# Side-chain swaps in a nanobody against RimM

The target is the ribosome maturation factor RimM from Desulfovibrionaceae: MSDRNEAGRGMVLVGTVVKPHGIRGEVCVEHYADSPELFQRGQIVFLGQPRKKNTRLSIRTVRQHKGRLLLTLQGVDDRNAAELLRGAELYVPESQLPELDDGDFYLRDLLGLTVQQADGTELGVLERFFEAPGQITWVVIHPSGREILLPAVDAFVDDIDLESGIITVQPPEGLVELYLAPRSAQKDE

The starting nanobody (VHH) is: QVQLQESGGGLVQAGGSLRLSCAASGRDFSIIVMGWFRQAPGKEREFVTAIEFSDGDTNYADSVKGRFTISRDNAKNTAYLQMNSLKPEDTAVYYCAGDVRDFSRGGILDLYWGQGTQVTVSS

Structure prediction before any mutation:
């Protein structure tokens, strides 16, 4: 994970344009916000691309599509314009985010953090999540490339340390092993 | 609710074979990963093997590699464990476990366990 959140002081990354969609300028966006209401008609977002100044745009339309958002943006009216936005990052000012209670955090702030068990065993990096009613499921990518699907409920999450970049979990017995073989002992050398 | 039903345990002579089955049942669900653990008397439960239902990718404990083979049948929501070249140290209660999305509950992901089936390998 790059330092892009740090480079955008006062600005918060809330999504990434994955690809164009269709011929009318829609872009498919992977969003990181807990609340999709942040992506509404009229919402101002800042579009960041390498070697370019951030561009201030308003959202014209938004709809959900297969776990992602389809947006149309001010001035992006056809597929050619949308194609130029592949990989672009969407930011909003921190002041536009809902206030959080002490100790709370946005799910997007957790992306890229290292997930480990209480004994220090690394499970991998939190790469994405998905929602069901009453449950957030984290997708953790182990260094081997395997995906671990972990329900992110209070009972399983021991600590989130944003300063160190480490999330400590206590999954239900057996869960991790179903996705990963127990690790072989390291050789003593 | 989703339920896991195990079958296929029993008594076998060393060097013999057994095949275990674990069938998931319920209204509307999908299996993410399913596998077996085992617990011998006086010992902690240990991982044996697991299989990802989407692509068939497998993991095995070192103690069973080459002797045990896990497979699945997505249409029947069933995993199978073929146990060959059985040894007395394979004697244990074998528990099926699965990480399953339950769409009748909105796609909630939960870990389910079977009731266990006894495998006894005699010398």
């Amino acid at each position: 994970m790059s330092d892009r959140n740090e480079a955008g002081r006062g600005m918060v990354l809330v999504g990434t344009v994955v690809k164009p969609h269709g011929i009318r300028g829609e872009v498919c966006v992977e969003h990181y916000a807990d609340s999709p209401e942040l992506f509404q008609r009229g919402q101002i977002v800042f579009l960041g691309q390498p070697r370019k100044k951030n561009t201030r745009l308003s959202i014209r339309t938004v709809r959900q599509h297969k776990g992602r958002l389809l947006l149309t943006l001010q001035g992006v009216d056809d597929r050619n314009a949308a194609e130029l936005l592949r990989g672009a990052e969407l930011y909003v000012p921190e002041s536009q985010l809902p206030e959080l209670d002490d100790g709370d955090f946005y799910l997007r702030d957790l992306l890229g953090l290292t997930v480990q068990q209480a004994d220090g065993t690394e499970l991998g990096v939190l790469e994405r999540f998905f929602e069901a009613p009453g449950q957030i499921t984290w997708v953790v990518i182990h260094p081997s490339g395997r995906e671990i699907l972990l329900p992110a409920v209070d009972a399983f999450v021991d600590d989130i340390d944003l300063e160190s970049g480490i999330i400590t979990v206590q999954p239900p017995e057996g869960l991790v092993e179903l996705y990963l073989a127990p690790r072989s002992a390291q050789k003593d050398e | 609710q989703v339920q896991l039903q195990e079958s296929g345990g029993g008594l076998v002579q060393a060097g013999g074979s057994l095949r275990l089955s674990c069938a998931a049942s319920g209204r509307d669900f999908s299996i993410i990963v399913m596998g077996w653990f085992r617990q011998a008397p006086g010992k902690e439960r240990e991982f044996v093997t697991a299989i990802e239902f989407s692509d068939g990718d497998t993991n095995y404990a070192d103690s069973v590699k080459g002797r045990f083979t896990i497979s699945r049948d997505n249409a029947k929501n069933t995993a199978y464990l073929q146990m060959n070249s059985l040894k007395p140290e394979d004697t244990a209660v074998y528990y099926c476990a699965g990480d399953v999305r339950d769409f009748s509950r909105g796609g909630i992901l939960d870990l389910y366990w079977g009731q266990g089936t006894q495998v006894t390998v005699s010398s």

The site centres on the target's helical residues Leu175, Glu177, Leu178 and Tyr179. Strands contribute Phe130, Gln135, Thr137, Arg146 and Leu149, and loops add Glu173, Gly174, Ala181 and Pro182. The nanobody meets this surface with all three CDRs and several framework residues. Numbering runs sequentially along each chain, with no antibody scheme.

All structures and outcomes here are computed predictions, and real binding may differ.

## S30R

The binder's Ser30, in CDR1, has no steady contact with the target. S30R appears strongly detrimental to predicted binding. The variant has no reliable docked position, which the contacts do not explain. The starting design stays.

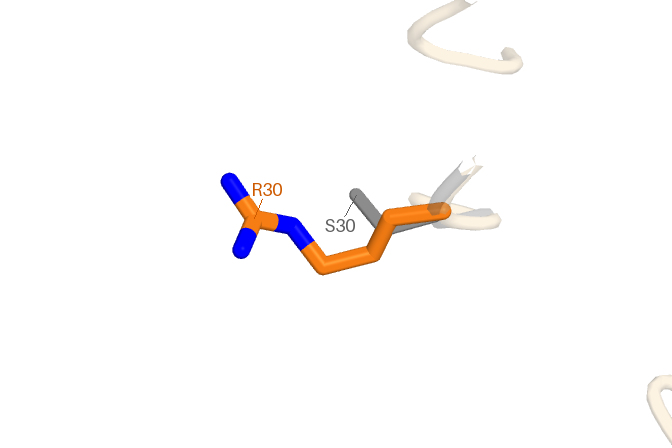
S30R on the earlier design's pose, with the old side chain gray, the new one orange, and no target residue (blue in these close-ups) near enough to draw. In every panel, a dashed line is a polar contact in that particular model; a bond that most other predictions lack is treated as absent in the text.

## N59K, A97V and I108Y

The binder's Asn59 (CDR2) hydrogen-bonds to the backbone of target Tyr179 and rests against Ala181. In CDR3, Ala97 meets target Leu178 and Ile108 meets Gln135. The computed binding outlook for these three swaps is strongly negative. No convincing complex emerges, and they are dropped. All three add bulk at existing contacts, so crowding is plausible, but none can be singled out.

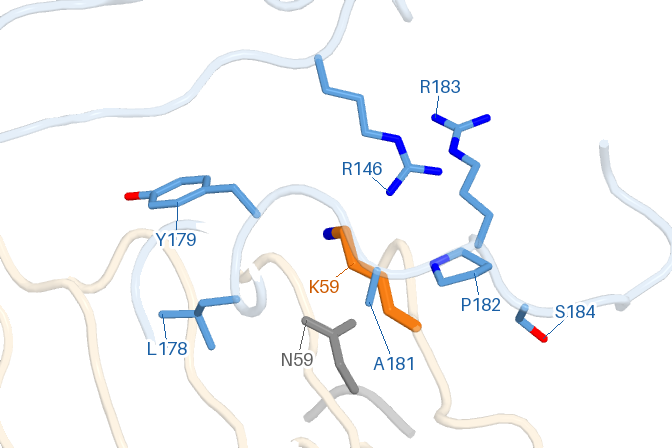
N59K with target Arg146, Leu178, Tyr179 and Ala181 among the nearby residues.

## V33T, R101Y and G107T

The binder's Val33 (CDR1) lies against target Leu178 and Tyr179. In CDR3, Arg101 contacts target Phe130, and Gly107 grazes Ala132 and Gln135. Should the binder carry these swaps, its predicted affinity falls sharply. Its placement becomes uncertain, and the starting design stays. Thr33 would bring a hydroxyl to a hydrophobic contact, though either other swap could be responsible.

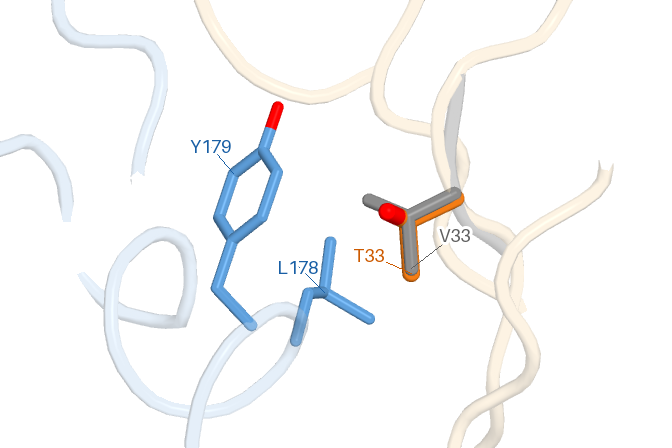
V33T on the earlier design's pose, beside target Leu178 and Tyr179.

## F29L

The binder's Phe29, in CDR1, makes no lasting contact with the target. F29L appears beneficial to predicted binding, and this variant becomes the best design so far. Leu29 has no steady contact either, so any effect is presumably indirect, perhaps through how CDR1 sits.

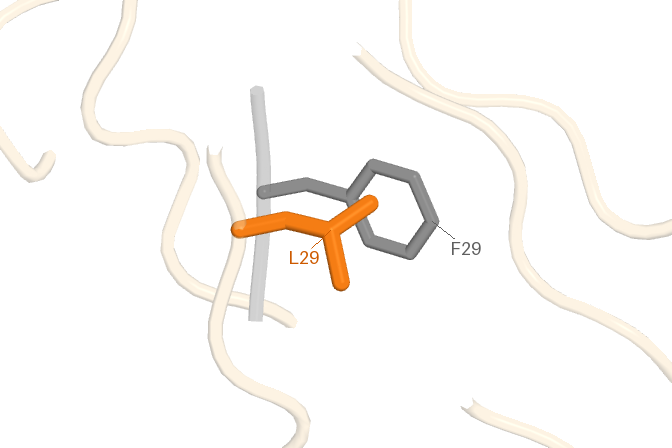
F29L, with no target residue near enough to draw.

## L109Y

In CDR3, the binder's Leu109 lies against target Leu149 and hydrogen-bonds through its backbone to Gln135. The predicted binding outlook for L109Y is negative. Tyr109 keeps both interactions and also reaches target Phe130 and Thr137, but the binder's Ile32 loses Leu149. The ring may gain its contacts at that neighbour's expense. Leucine is kept.

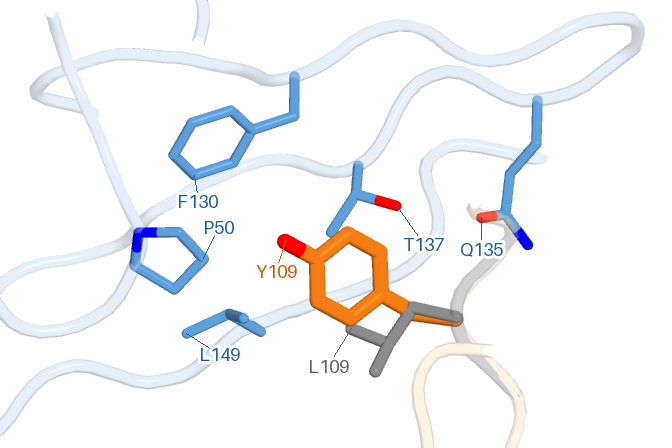
L109Y on the new pose, with target Phe130, Gln135, Thr137 and Leu149.

## V33A, R101I and I108P

The binder's Val33 touches target Leu178 and Tyr179, Arg101 touches Phe130, and Ile108 touches Gln135. With these swaps, affinity is expected to drop steeply. The variant finds no dependable pose and is set aside. Alanine removes hydrophobic surface and proline restricts the CDR3 backbone, but their effects cannot be separated from that of R101I.

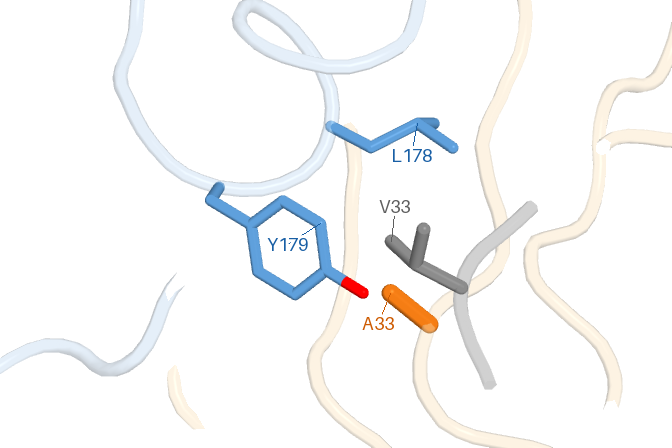
V33A beside target Leu178 and Tyr179.

## D110N

The binder's Asp110, in CDR3, only brushes target Gln135. D110N appears highly detrimental to modelled binding. The complex is no longer placed with confidence, and the swap is dropped. So faint a contact explains little. Asparagine is similar in size but neutral, which suggests that the negative charge matters, perhaps to the loop's shape.

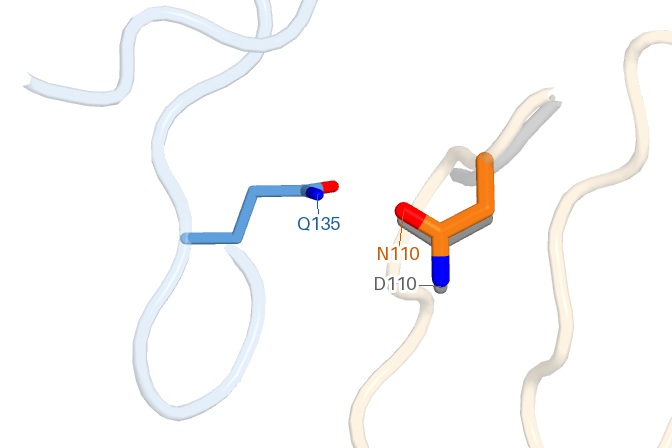
D110N on the earlier design's pose, near target Gln135.

## A50M

The binder's Ala50, in CDR2, sits against target Leu178. For A50M, the computed binding outlook is very unfavorable. Met50 still touches Leu178, but the nanobody shifts: its Arg101 forms a salt bridge with target Glu89, and its Phe103 meets Thr16. There is probably too little room for a long side chain in the original arrangement. Alanine stays.

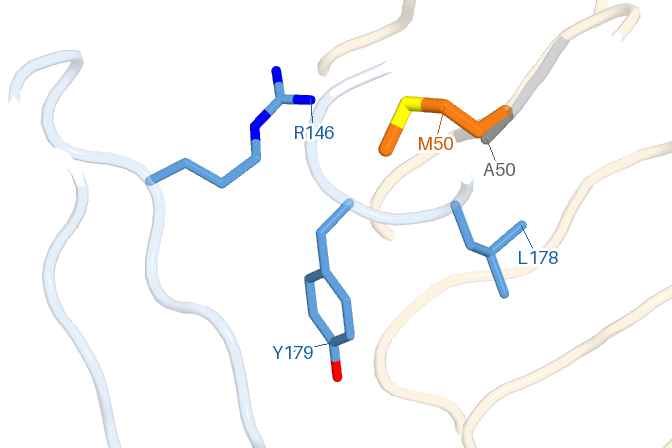
A50M on the new pose, with target Arg146, Leu178 and Tyr179.

## R101M

The binder's Arg101 leans on target Phe130. Should the binder carry R101M, its predicted affinity rises, and this variant, with Leu29, becomes the best design so far. Met101 keeps the Phe130 contact, while the binder's Ile108 eases away from Gln135. Methionine offers a long, flexible side chain without a charge, which likely suits the aromatic surface better.

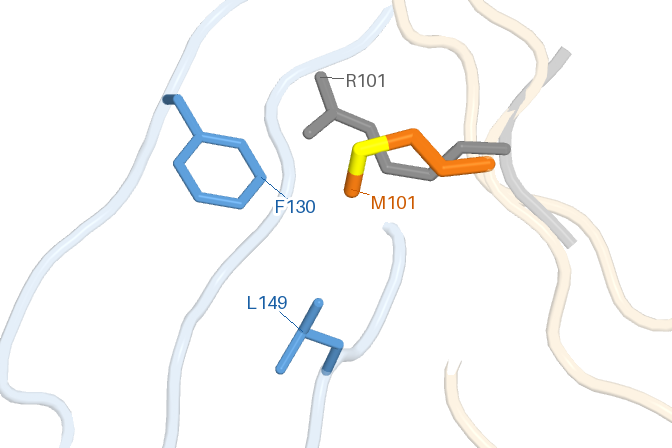
R101M with target Phe130 and Leu149.

## L109T

The binder's Leu109 has its side chain on target Leu149 and its backbone bonded to Gln135. L109T appears detrimental to predicted binding. Thr109 keeps the backbone bond and adds hydrogen bonds to target Gln135 and Thr137, and the binder's Ile108 returns to Gln135. The Leu149 contact is lost, however, and the polar gains apparently do not repay it. Leucine stays, seemingly a better fit than either a small polar residue or a large ring.

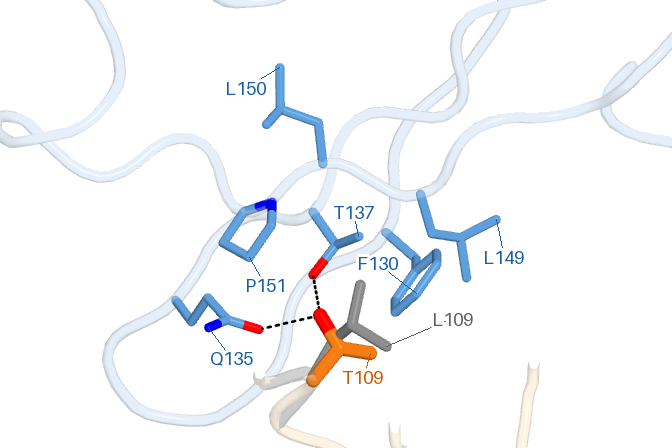
L109T with target Gln135, Thr137 and Leu149 among the surrounding residues.

## V33A

The binder's Val33 spans target Leu178 and Tyr179. The modelled binding outlook for V33A alone is strongly negative. Ala33 reaches only Tyr179, and the binder's framework residue Phe37 also loses Leu178. Removing two methyl groups seems to loosen the hydrophobic cluster around that leucine, which could also have hurt the earlier variant containing V33A. Valine is retained.

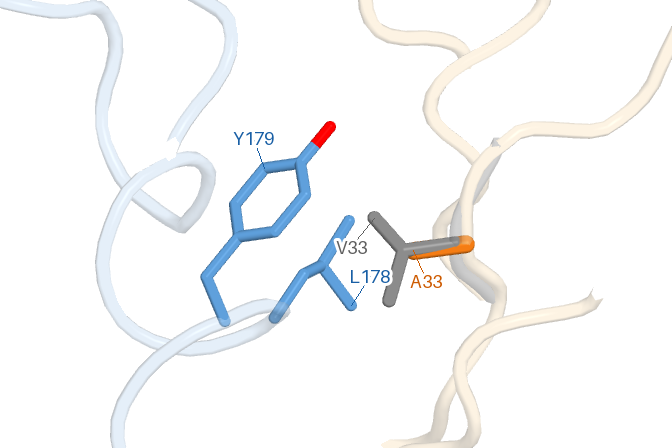
V33A on the new pose, with target Leu178 and Tyr179.

## V33A, D99L and I108T

The binder's Val33 contacts target Leu178 and Tyr179. Asp99 (CDR3) lies against target Leu175 and Tyr179 and hydrogen-bonds to the latter, while Ile108 skims Ala132, Pro133 and Gln135. Should the binder take all three swaps, its computed affinity falls a long way. No trustworthy pose remains, and none is kept. Leu99 cannot make the side-chain hydrogen bond, but V33A is already costly alone, so the other swaps' shares are unknown.

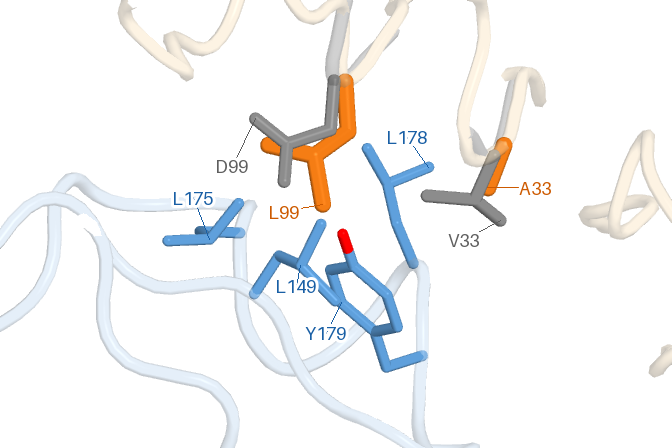
D99L and V33A on the earlier design's pose, with target Leu149, Leu175, Leu178 and Tyr179.

## A50D, E52N and D110H

The binder's Ala50 meets target Leu178. Glu52 (CDR2) lightly touches target Arg146, Glu147 and Tyr179, and Asp110 grazes Gln135. Together the swaps appear severely detrimental to predicted binding. The docking is unresolved, and they are discarded. Asp50 would press a charge against leucine, while the other two swaps each remove a negative charge. Any of these might contribute.

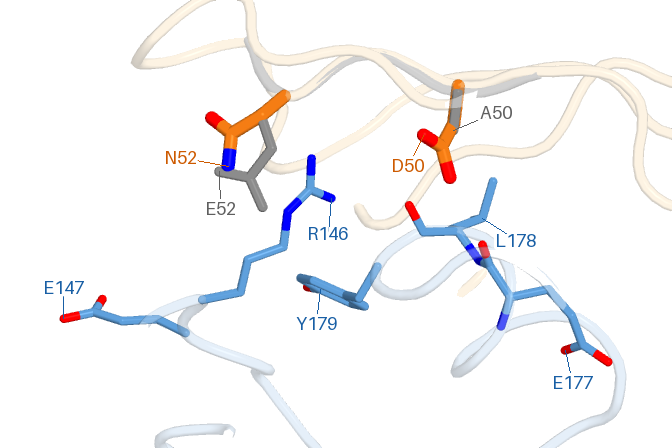
A50D and E52N on the earlier design's pose, with target Arg146, Glu147, Glu177, Leu178 and Tyr179.

## G98R

The binder's Gly98, in CDR3, has only marginal contact with target Leu178. The predicted binding outlook for G98R is very poor. Arg98 is just as marginal there, although the binder's Ile108 gains target Gln135 and Leu109 gains Thr137. These contacts do not account for the loss. The base of CDR3 may need glycine's small size or flexibility, and Gly98 stays.

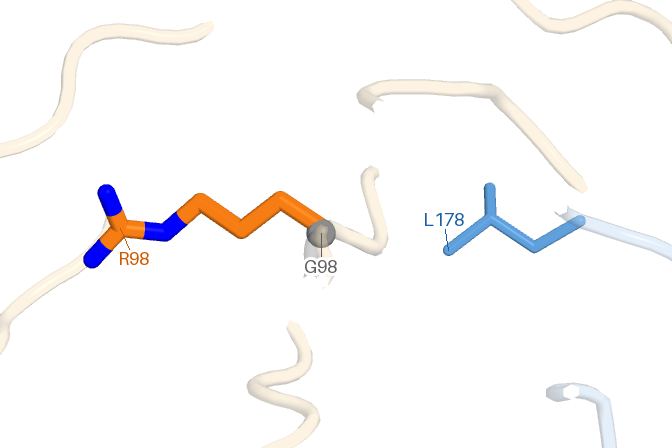
G98R on the new pose, near target Leu178.

## D99E, F103Y and D110E

All three positions are in CDR3. The binder's Asp99 contacts target Leu175 and Tyr179, with a hydrogen bond to the tyrosine. Phe103 has no steady partner, and Asp110 just reaches target Gln135. With these swaps, affinity is predicted to rise, and the variant becomes the best design so far.

Glu99 preserves the aspartate's interactions, Tyr103 rests against target Arg68, and Glu110 has no steady contact. The binder's Asn59 regains its bond to the Tyr179 backbone, and Ile108 again meets Gln135. Keeping both acidic charges while adding a contact may help, but no single swap can be credited.

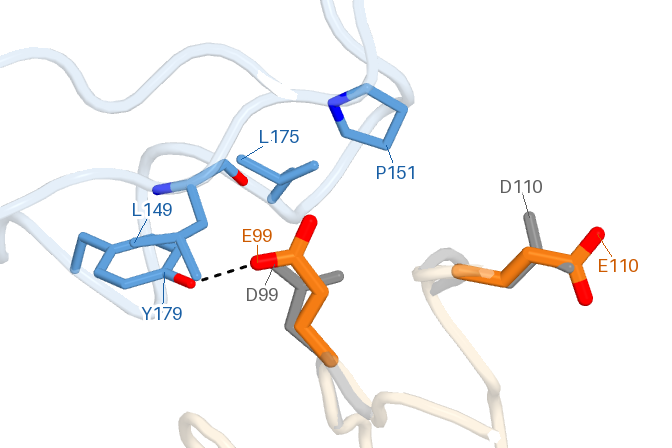
D99E and D110E on the new pose, with target Leu149, Pro151, Leu175 and Tyr179.

## The resulting design

The best design overall carries F29L, D99E, R101M, F103Y and D110E. It is predicted to bind far better than the start, with a confidently modelled interface.

Its sequence is: QVQLQESGGGLVQAGGSLRLSCAASGRDLSIIVMGWFRQAPGKEREFVTAIEFSDGDTNYADSVKGRFTISRDNAKNTAYLQMNSLKPEDTAVYYCAGEVMDYSRGGILELYWGQGTQVTVSS

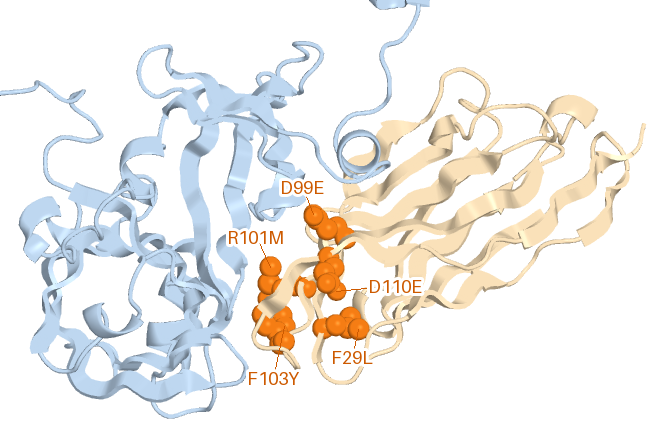
The whole final complex, with the target pale blue, the binder pale orange and the changed side chains as orange spheres.

## What this target wants from a binder

The predictions favor a close hydrophobic fit around target Leu175, Leu178 and Tyr179. The binder supplies it through Ile32, Val33, Phe37, Ala50, Ala97 and Leu111, with Phe47 and Trp113 alongside. Position 33 does best with valine, and position 50 with small alanine. On the strands, the predictions favor uncharged Met101 against target Phe130 and medium-sized, hydrophobic Leu109 against Leu149. Leucine is also preferred to phenylalanine at position 29, without steady target contact.

Polar partners complete the modelled interface. The binder's Glu99 and Asn59 hydrogen-bond to target Tyr179, and its Leu109 backbone to Gln135. Its Glu52 and Asp57 pair with target Arg146, and Arg45 with Glu173. The favored CDR3 also has an acid at position 110 and Tyr103 against target Arg68. The binder's Arg27 remains near the like charge of target Lys66, an untested possible weakness.

The predictions argue against shrinking Val33, enlarging Ala50, neutralizing position 110, or placing arginine at 30 or 98. They also disfavor extra contacts that come at the cost of hydrophobic packing on target Leu149.